# Nanobody substitutions against an AAA family ATPase

The target is an AAA family ATPase from Chloroflexota.

Target sequence: MPGAVEPSHPRIAIVGPCGAGKSTLAAGLSARHFNAHQIAQEHSYVPNMWQVVSKPDILIYLDASFESCNQRKRLDWNLKDHAEQIHRLRHAREYCEIYILTDGLTPDEILTHAVQALEGLI

Starting nanobody sequence: QVQLVESGGGMVQPGGSLRLSCAASGFTFSRYIMSWVRRAPGKGPEWVSTILKGGSYRNYADSVKGRFTISRDNAKNTLYLQMNSLKPEDTALYYCAARRHVYGPEHWGQGTQVTVSS

Computed backbone of the complex, before any changes:
Amino acid sequence: MPGAVEPSHPRIAIVGPCGAGKSTLAAGLSARHFNAHQIAQEHSYVPNMWQVVSKPDILIYLDASFESCNQRKRLDWNLKDHAEQIHRLRHAREYCEIYILTDGLTPDEILTHAVQALEGLI
Amino acid sequence: QVQLVESGGGMVQPGGSLRLSCAASGFTFSRYIMSWVRRAPGKGPEWVSTILKGGSYRNYADSVKGRFTISRDNAKNTLYLQMNSLKPEDTALYYCAARRHVYGPEHWGQGTQVTVSS
């Protein structure tokens, strides 16, 4: 193999339950010129869909309790709906490089944590 | 239960090459971010290189770019560092480190000594 080749623009995927702040984080990272996209893994019956369809270099998992998700999105959810999303996310939770529990955090705090973690990898 | 064992260190003249290995056990190696860190005499730890879980994304400290190559073999639970064009300032104890997440706890080996001297 010739000398090490590093991608100049790692592909970043963001997953998490509805209400965890995926779209806001993706927009914030993109505004800082990261190559970041959310994946709707919480709606997939294929546990590793995020991996086979996107093949990201870095996976960010945004976690949130039922209470935080419900409060942020004002969703017509119950605990079963949230638990099913968490189940669909089980593979991504095991394979993510960056895990952020978003309970009690603002969108700016979540972005700051994500940027700090990315700077530790990139 | 987590165990990381480095090997492949030794004495080499400037311009020489060495290949370090880190054998991992007690955890699912493919789910871990792997890094090399070194400690030169009288100095604190210096990050050398990181390789992500899939092995395709790698990063290096500026001081070693173009000379060192990190790689992993997930089937053999082994991390590697190929060190070429070695300089006296590369003399250090080299550690293998593993963490599941960026913010998660790190596990360390005991290190392997690299000495570059004419």
């Amino acid at each position: 193999m010739p000398g090490a080749v590093e991608p100049s623009h790692p592909r970043i995927a963001i997953v998490g339950p509805c209400g965890a702040g995926k779209s806001t984080l993706a927009a914030g990272l993109s505004a800082r010129h990261f190559n970041a996209h959310q994946i709707a893994q919480e709606h997939s019956y294929v546990p590793n869909m995020w991996q086979v369809v996107s093949k990201p270099d870095i996976l960010i998992y945004l976690d949130a309790s039922f209470e935080s998700c419900n409060q942020r999105k004002r969703l017509d959810w119950n605990l079963k709906d949230h638990a099913e999303q968490i189940h669909r996310l089980r593979h991504a939770r095991e394979y993510c490089e960056i895990y952020i529990l978003t309970d009690g955090l603002t969108p700016d705090e979540i972005l700051t944590h994500a940027v700090q973690a990315l700077e530790g990898l990139i | 239960q987590v165990q990381l064992v480095e090997s492949g260190g030794g004495m080499v003249q400037p311009g020489g090459s060495l290949r370090l290995s880190c054998a991992a056990s007690g955890f699912t190696f493919s789910r871990y971010i792997m890094s090399w860190v070194r400690r030169a005499p009288g100095k604190g730890p210096e990050w050398v290189s990181t390789i992500l879980k899939g092995g395709s994304y790698r990063n290096y400290a500026d001081s070693v770019k173009g000379r060192f190559t990190i790689s992993r073999d997930n089937a053999k639970n082994t991390l590697y560092l190929q060190m070429n064009s070695l300089k006296p300032e590369d003399t250090a104890l080299y550690y293998c480190a593993a963490r599941r997440h960026v913010y998660g706890p790190e596990h360390w080996g005991q290190g392997t000594q690299v000495t570059v001297s004419s």

All structures and outcomes here are computed predictions, so experiments might show something different.

## Trial 1

Q: In the starting binder, Leu52 packs against target Ile58, Glu97 and Leu121, and Lys53 against target Tyr95 and Glu97. Tyr57 rests on target Pro10 and Asp57, and Val102 on target Ile98, Ala117 and Leu121. Do Leu52Asp, Lys53Arg, Tyr57Phe and Val102Tyr make a weaker binder?

A: Yes, it is predicted to be far weaker, and the starting design remains the current lead. The variant has no reliable placement on the target, so its contacts cannot show which substitution is responsible.

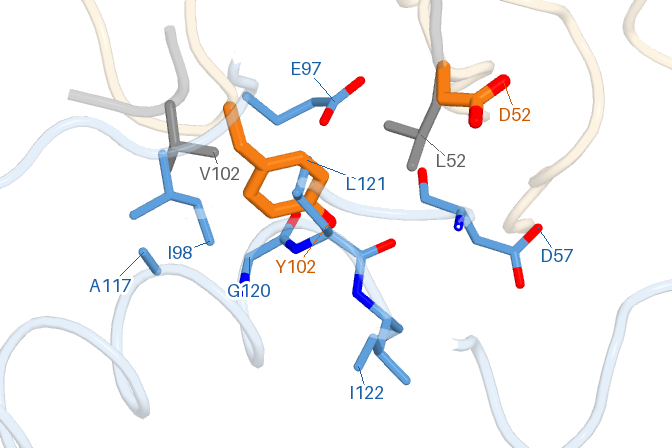
Val102Tyr and Leu52Asp are overlaid on the earlier pose near target Glu97, Ile98 and Leu121, with old side chains gray, new ones orange and target residues blue. Each close-up shows one of several predicted models, with close polar atoms joined by dashes; the text follows the consensus of the predictions, so the two can differ.

## Trial 2

Q: Binder Arg100, in CDR3, only grazes target Arg93, Glu94, Cys96 and Glu97. Is Arg100Lys bad news for binding?

A: No, the prediction is neutral, and the substitution is not carried forward. Lysine packs against target Glu94 and forms a salt bridge with it. Both side chains are positive, which may explain why the exchange matters little.

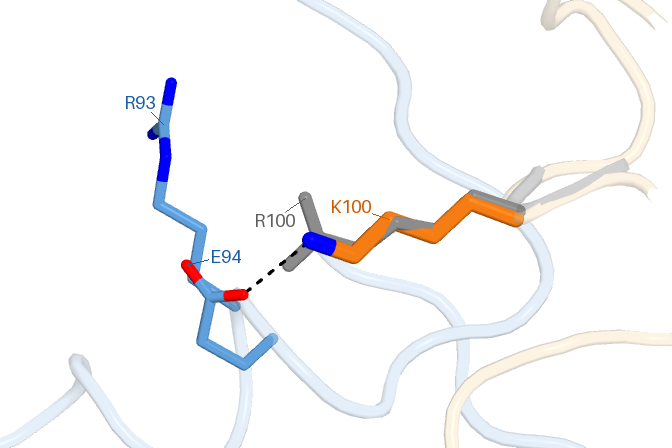
Arg100Lys is shown beside target Arg93 and Glu94.

## Trial 3

Q: Binder Leu52, in CDR2, lies against target Ile58, Glu97 and Leu121. Would you keep Leu52Asp alone or drop it?

A: Drop it; predicted binding suffers greatly, and no dependable pose emerges. Aspartate probably puts a negative charge against hydrophobic side chains and next to target Glu97. This substitution could by itself account for trial 1.

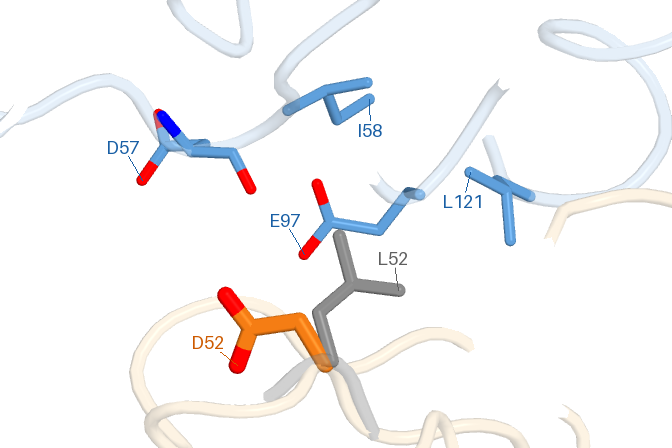
Leu52Asp is overlaid on the earlier pose among target Ile58, Glu97 and Leu121.

## Trial 4

Q: Binder Arg31 forms a salt bridge with target Glu94, Lys53 hydrogen-bonds to the backbone of target Cys96, and Ser56 brushes target Asp57. Do Arg31Lys, Lys53Ile and Ser56Pro bring a gain in affinity?

A: No, they reduce predicted affinity and are dropped. Lys31 keeps the salt bridge, and Pro56 stays peripheral. Ile53 packs against target Tyr95 and Glu97, with a backbone hydrogen bond to the latter, but loses the Cys96 bond. Removing a positive charge beside this acidic patch may be the cost, though proline could also strain CDR2.

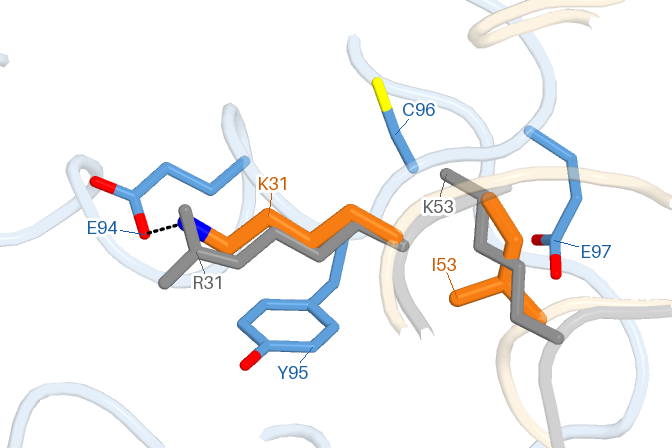
Lys53Ile and Arg31Lys are shown with target Glu94, Tyr95, Cys96 and Glu97.

## Trial 5

Q: Binder Arg31 pairs with target Glu94, Ser56 skims target Asp57, and Tyr57 covers target Pro10 and Asp57. Tyr103 hydrogen-bonds to the target backbone at His113 and Ala117. Would Arg31Phe, Ser56Leu, Tyr57Val and Tyr103Glu make the binder better?

A: Probably not; it looks worse in the prediction, so the current lead stays. Phe31 packs without a salt bridge, Leu56 grazes the target's N-terminal segment, and Val57 misses Pro10. Glu103 bonds instead to the backbone of target Tyr99. Lost aromatic packing may contribute, but no single cause is isolated.

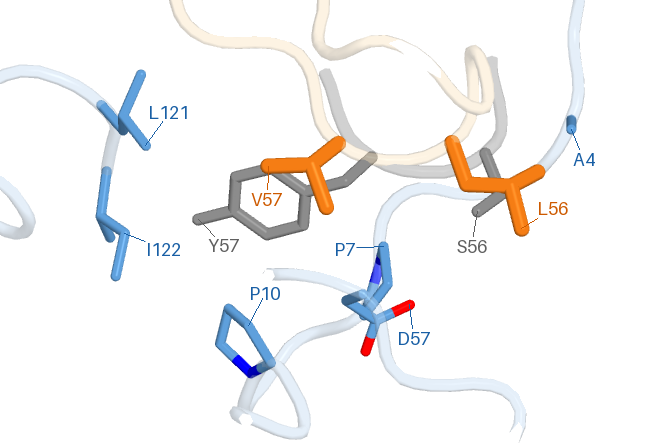
Tyr57Val and Ser56Leu are shown near target Ala4, Pro10 and Asp57.

## Trial 6

Q: The ring of binder Tyr57 sits against target loop residues Pro10 and Asp57. Does Tyr57Ile weaken the binder?

A: Yes, it is predicted to be weaker and is set aside. Isoleucine touches target Pro7, Pro10 and Asp57, but binder Asn59 loses its hydrogen bond to the backbone of target Leu121. A flat ring may seat this part of CDR2 better than a branched side chain.

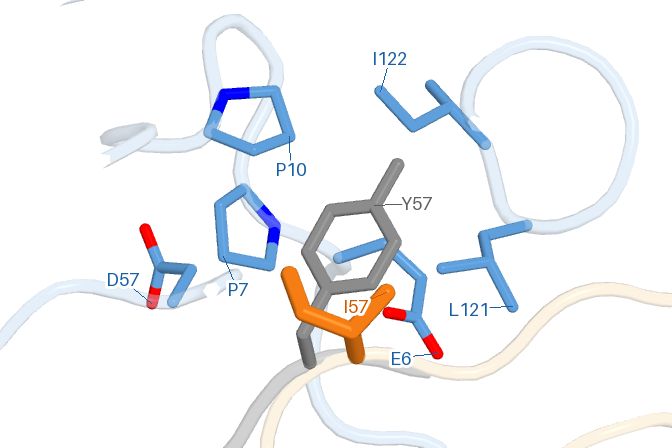
Tyr57Ile is shown with target Pro7, Pro10, Asp57 and Leu121.

## Trial 7

Q: Binder Tyr103 leans on a target helix, hydrogen-bonding to the backbone of His113 and Ala117. Is Tyr103Phe bad news?

A: No, modelled binding is about the same, and the current lead is unchanged. Phenylalanine gives up the hydrogen bonds and packs against target Gln116 and Ala117, suggesting that the hydroxyl is dispensable.

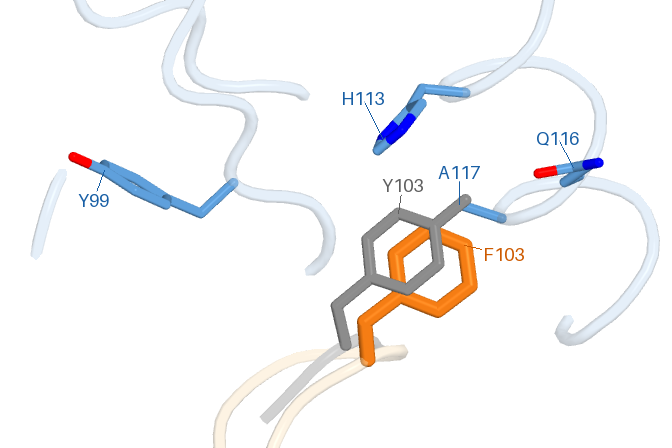
Tyr103Phe is shown against target His113, Gln116 and Ala117.

## Trial 8

Q: Binder Arg31 pairs with target Glu94, and Tyr57 meets target Pro10 and Asp57. Val102 nestles against target Ile98, Ala117 and Leu121, while Tyr103 bonds to target His113 and Ala117. Would you keep or drop a variant with Arg31Gln, Tyr57Phe, Val102Asn and Tyr103Ser?

A: Either way; predicted binding hardly shifts, so the current lead stays. Gln31 and Phe57 preserve packing. Asn102 retains the backbone pairing with target Glu97 and bonds to the backbone of target Tyr99, which Ser103 only grazes. Binder Ser30 gains a hydrogen bond to target Tyr95, while contacts with target Leu121 fall away. Gains and losses may cancel.

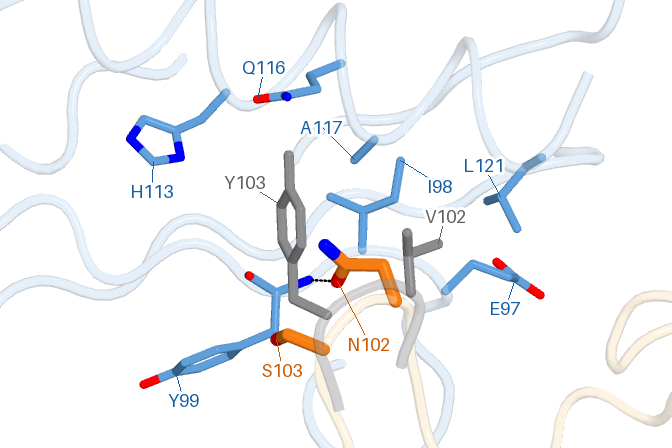
Val102Asn and Tyr103Ser are shown with target Glu97, Tyr99, Ala117 and Leu121.

## Trial 9

Q: Binder Arg31, in CDR1, lies against target Glu94 and Tyr95 and forms a salt bridge with the glutamate. Is Arg31Gln alone a gain-of-affinity substitution?

A: Yes, predicted affinity improves, and this becomes the current lead. Glutamine keeps the packing without the salt bridge, and binder Ser30 gains a hydrogen bond to target Tyr95. The shorter, neutral side chain may let CDR1 settle more favorably; exposed salt bridges often contribute little.

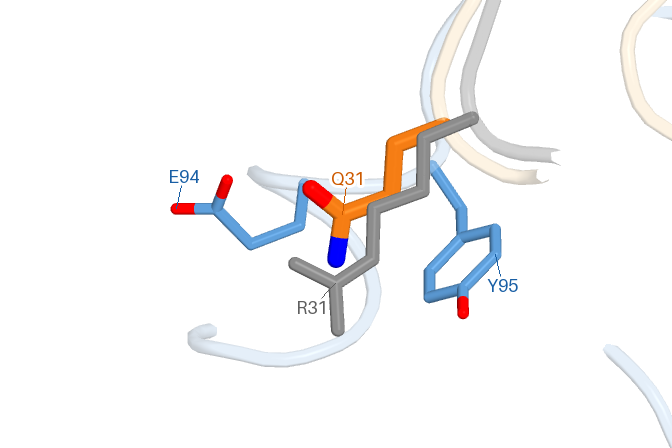
Arg31Gln is shown beside target Glu94 and Tyr95.

## Trial 10

Q: Binder Gln31 rests on target Glu94 and Tyr95, and Lys53 now bonds to the target backbone at Glu94 and Cys96. Tyr57 contacts target Pro7, Pro10, Asp57 and Ile122. Would Gln31Lys, Lys53Arg and Tyr57Trp improve the binder?

A: Probably not; the prediction is far worse, and they are dropped. Lys31 and Arg53 form salt bridges with target Glu94 and Glu97, respectively. However, Arg53 shifts its backbone bonding to target Tyr95, Trp57 misses Pro7 and Ile122, and binder Ser30 loses its hydrogen bond. Fit seems to matter more here than added charge pairs.

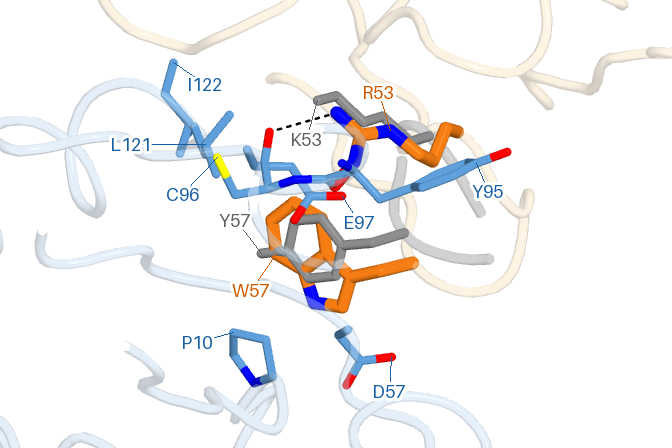
Tyr57Trp and Lys53Arg are shown with target Pro10, Asp57, Tyr95 and Glu97.

## Trial 11

Q: Binder Ile33 touches target Glu97, Leu52 meets target Ile58, Glu97 and Leu121, and Asn59 bonds to the target backbone at Leu121 and Ile122. Do Ile33Phe, Leu52Val and Asn59Asp make a weaker binder?

A: Yes, a far weaker one is predicted, and none is retained. There is no trustworthy pose to explain why. Phenylalanine might crowd the interface, valine might fall short, and aspartate lacks asparagine's hydrogen-bond donor.

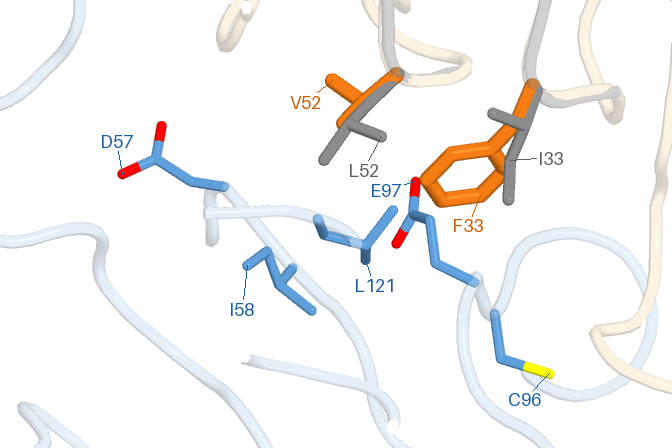
Leu52Val and Ile33Phe are overlaid on the earlier pose near target Ile58, Glu97 and Leu121.

## Trial 12

Q: Binder Ser30 bonds to target Tyr95, Arg100 now forms a salt bridge with target Glu94, and Tyr103 bonds to target His113 and Ala117. Are Ser30Tyr, Arg100Tyr and Tyr103Leu bad news?

A: Yes, computed binding suffers, and the current lead stands. Tyr30 lies against target Tyr95 and bonds to Glu94, Tyr100 makes only glancing contact, and Leu103 rests on target Ala117. Losing the charge at 100 or the ring at 103 may outweigh the new contacts.

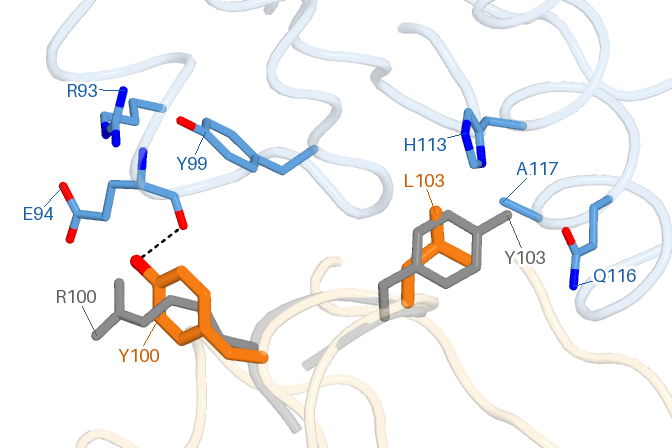
Tyr103Leu and Arg100Tyr are shown with target Glu94, His113 and Ala117.

## Trial 13

Q: Binder Gln31 meets target Glu94 and Tyr95, Asn59 bonds to the target's C-terminal backbone, and His101 packs against target Cys96, Glu97 and Tyr99. Would you keep Gln31Ile, Asn59Ile and His101Asn?

A: Drop them; predicted binding falls sharply. The variant cannot be placed with confidence, so the cause is uncertain. Isoleucine cannot make side-chain hydrogen bonds, and asparagine offers less packing surface than histidine.

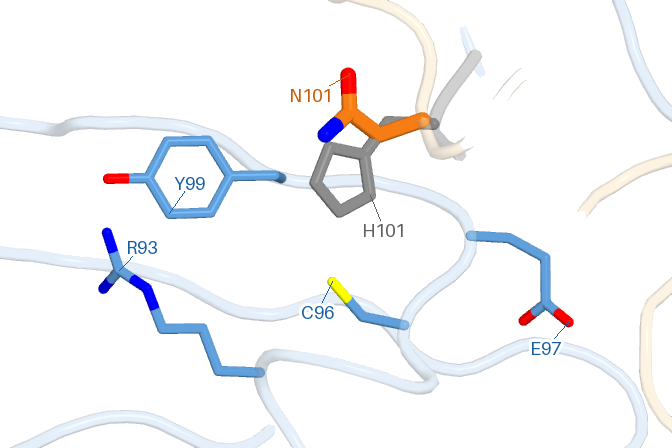
His101Asn is overlaid on the earlier pose beside target Cys96, Glu97 and Tyr99.

## Trial 14

Q: Binder Tyr57 covers target Pro7, Pro10, Asp57 and Ile122, Arg100 pairs with target Glu94, and Val102 fits against target Ile98, Ala117 and Leu121. Do Tyr57Lys, Arg100Asn and Val102Tyr raise affinity?

A: No, they greatly reduce predicted affinity and are discarded. No convincing complex emerges. Tyrosine may be too bulky at 102, but here, as in trial 1, other substitutions could explain the loss.

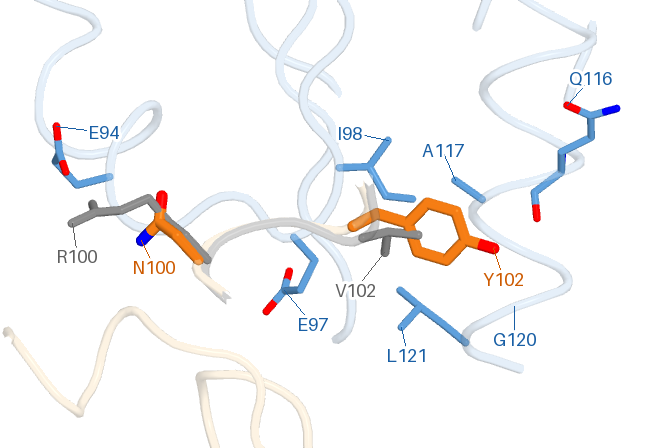
Val102Tyr and Arg100Asn are overlaid on the earlier pose near target Glu94, Ile98 and Leu121.

## Trial 15

Q: Binder Ile33 contacts target Glu97, Tyr57 lies over the target's Pro7 and Pro10, and Val102 meets target Ile98, Ala117 and Leu121. Would Ile33Val, Tyr57Phe and Val102Ile make the binder better?

A: Probably not; it is modelled as far worse, with no reliable pose, and the current lead stays. Phe57 was tolerated alongside other changes in trial 8, so tight size requirements at 33 or 102 are plausible, though unproven.

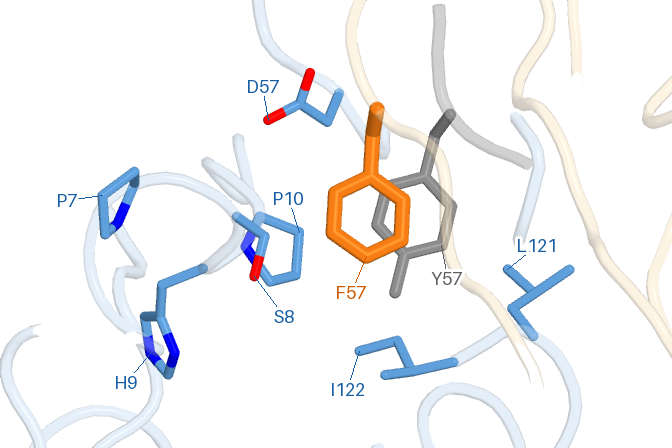
Tyr57Phe is shown with target Pro7, Pro10, Asp57 and Ile122.

## Trial 16

Q: Binder Gly54 has no lasting target contact, and Ser56 skims the target's Asp57 and N-terminal segment. Arg100 pairs with target Glu94, and Tyr103 bonds to target His113 and Ala117. Do Gly54Arg, Ser56Thr, Arg100Lys and Tyr103Phe weaken the binder?

A: No, it is predicted to be stronger, and all four enter the current lead. Arg54 packs against target Trp50, forms a salt bridge with Glu97, and bonds to the target backbone at Pro56, Asp57 and Tyr95. Thr56 hydrogen-bonds to target Asp57, Lys100 keeps the salt bridge, and Phe103 lies along the target helix. The last two substitutions were each neutral earlier, so the CDR2 pair probably supplies the gain.

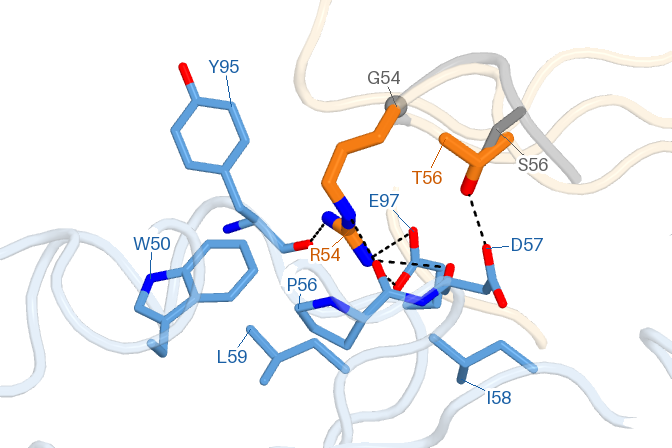
Gly54Arg and Ser56Thr are shown with target Trp50, Pro56, Asp57 and Glu97.

## Trial 17

Q: Binder Leu52 spans target Ile58, Glu97 and Leu121, Thr56 bonds to target Asp57, and Arg99 just reaches target Leu121. Are Leu52Ala, Thr56Ser and Arg99Gln bad news?

A: Yes, predicted binding suffers, and they are dropped. Ala52 reaches only target Glu97, Ser56 bonds to the backbone of target Asp57, and Gln99 makes no stable contact. Binder Arg54 also loses its salt bridge and some hydrogen bonds. Lost hydrophobic packing at 52 is a likely contributor.

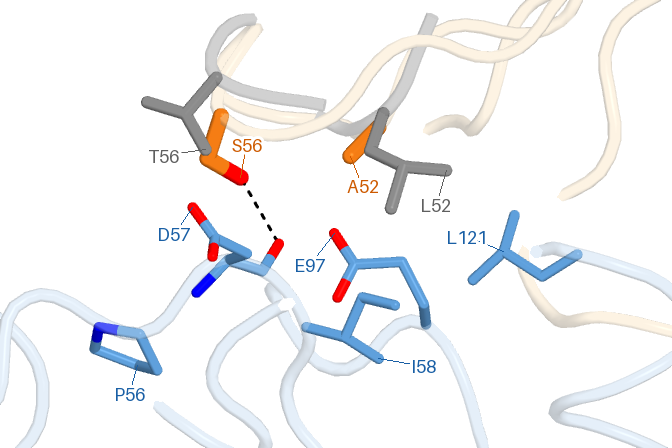
Leu52Ala and Thr56Ser are shown with target Asp57, Ile58, Glu97 and Leu121.

## Trial 18

Q: Binder Leu52 packs against target Ile58, Glu97 and Leu121, while binder Arg58 and Glu106 make no consistent target contact. Would you keep or drop Leu52Met, Arg58Ser and Glu106Phe?

A: Keep them; predicted binding improves. Met52 holds the same partners, Ser58 and Phe106 stay off the target, and binder His101 loses contact with target Glu97. Flexible methionine may fit better, but the contacts do not explain the gain, and no substitution is isolated.

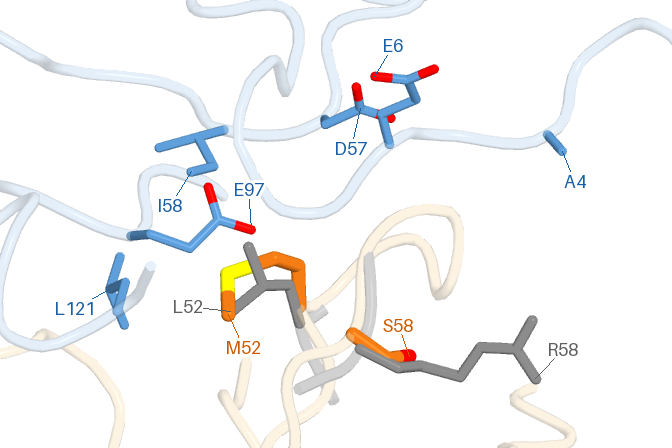
Leu52Met and Arg58Ser are shown with target Ile58, Glu97 and Leu121.

## The final design

The trial 18 design is the best overall, with far better predicted binding than the start. It carries Arg31Gln, Leu52Met, Gly54Arg, Ser56Thr, Arg58Ser, Arg100Lys, Tyr103Phe and Glu106Phe.

Final sequence: QVQLVESGGGMVQPGGSLRLSCAASGFTFSQYIMSWVRRAPGKGPEWVSTIMKRGTYSNYADSVKGRFTISRDNAKNTLYLQMNSLKPEDTALYYCAARKHVFGPFHWGQGTQVTVSS

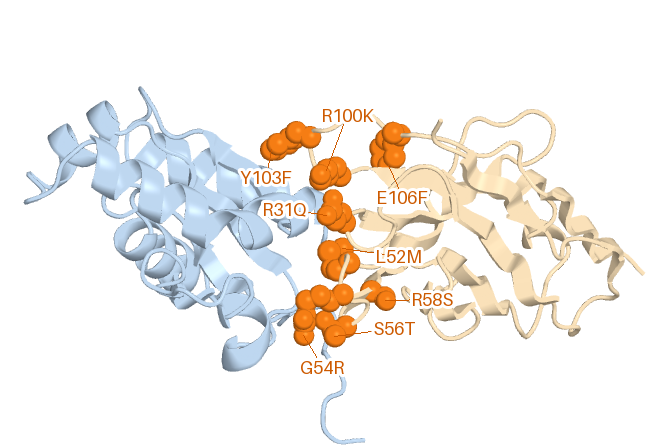
The final complex shows the target in pale blue and the binder in pale orange, with side chains that differ from the start as orange spheres.

## What this target wants from a binder

The predictions favor a binder that grips the target from Glu94 to Tyr99 and covers the neighboring Ile58, Ala117 and Leu121. Binder position 52 suits a sizeable hydrophobic side chain, methionine or leucine. Compact Val102 pairs backbones with target Glu97, supported by binder Ile33 and His101.

Around that core, the predictions favor glutamine over arginine at 31, Lys53 bonding to the target backbone, and Arg54 together with Thr56 reaching toward target Trp50 and Asp57. The best designs also retain Tyr57 against the target's prolines, Asn59 at its C-terminus, a positive residue at 100 and an aromatic ring at 103.

The clearest thing to avoid is aspartate at 52, followed by isoleucine at 57. Shrinking 52 and enlarging 102 also look unfavorable, though only in combination with other substitutions. Throughout, the predictions favor preserving close fit over simply adding salt bridges.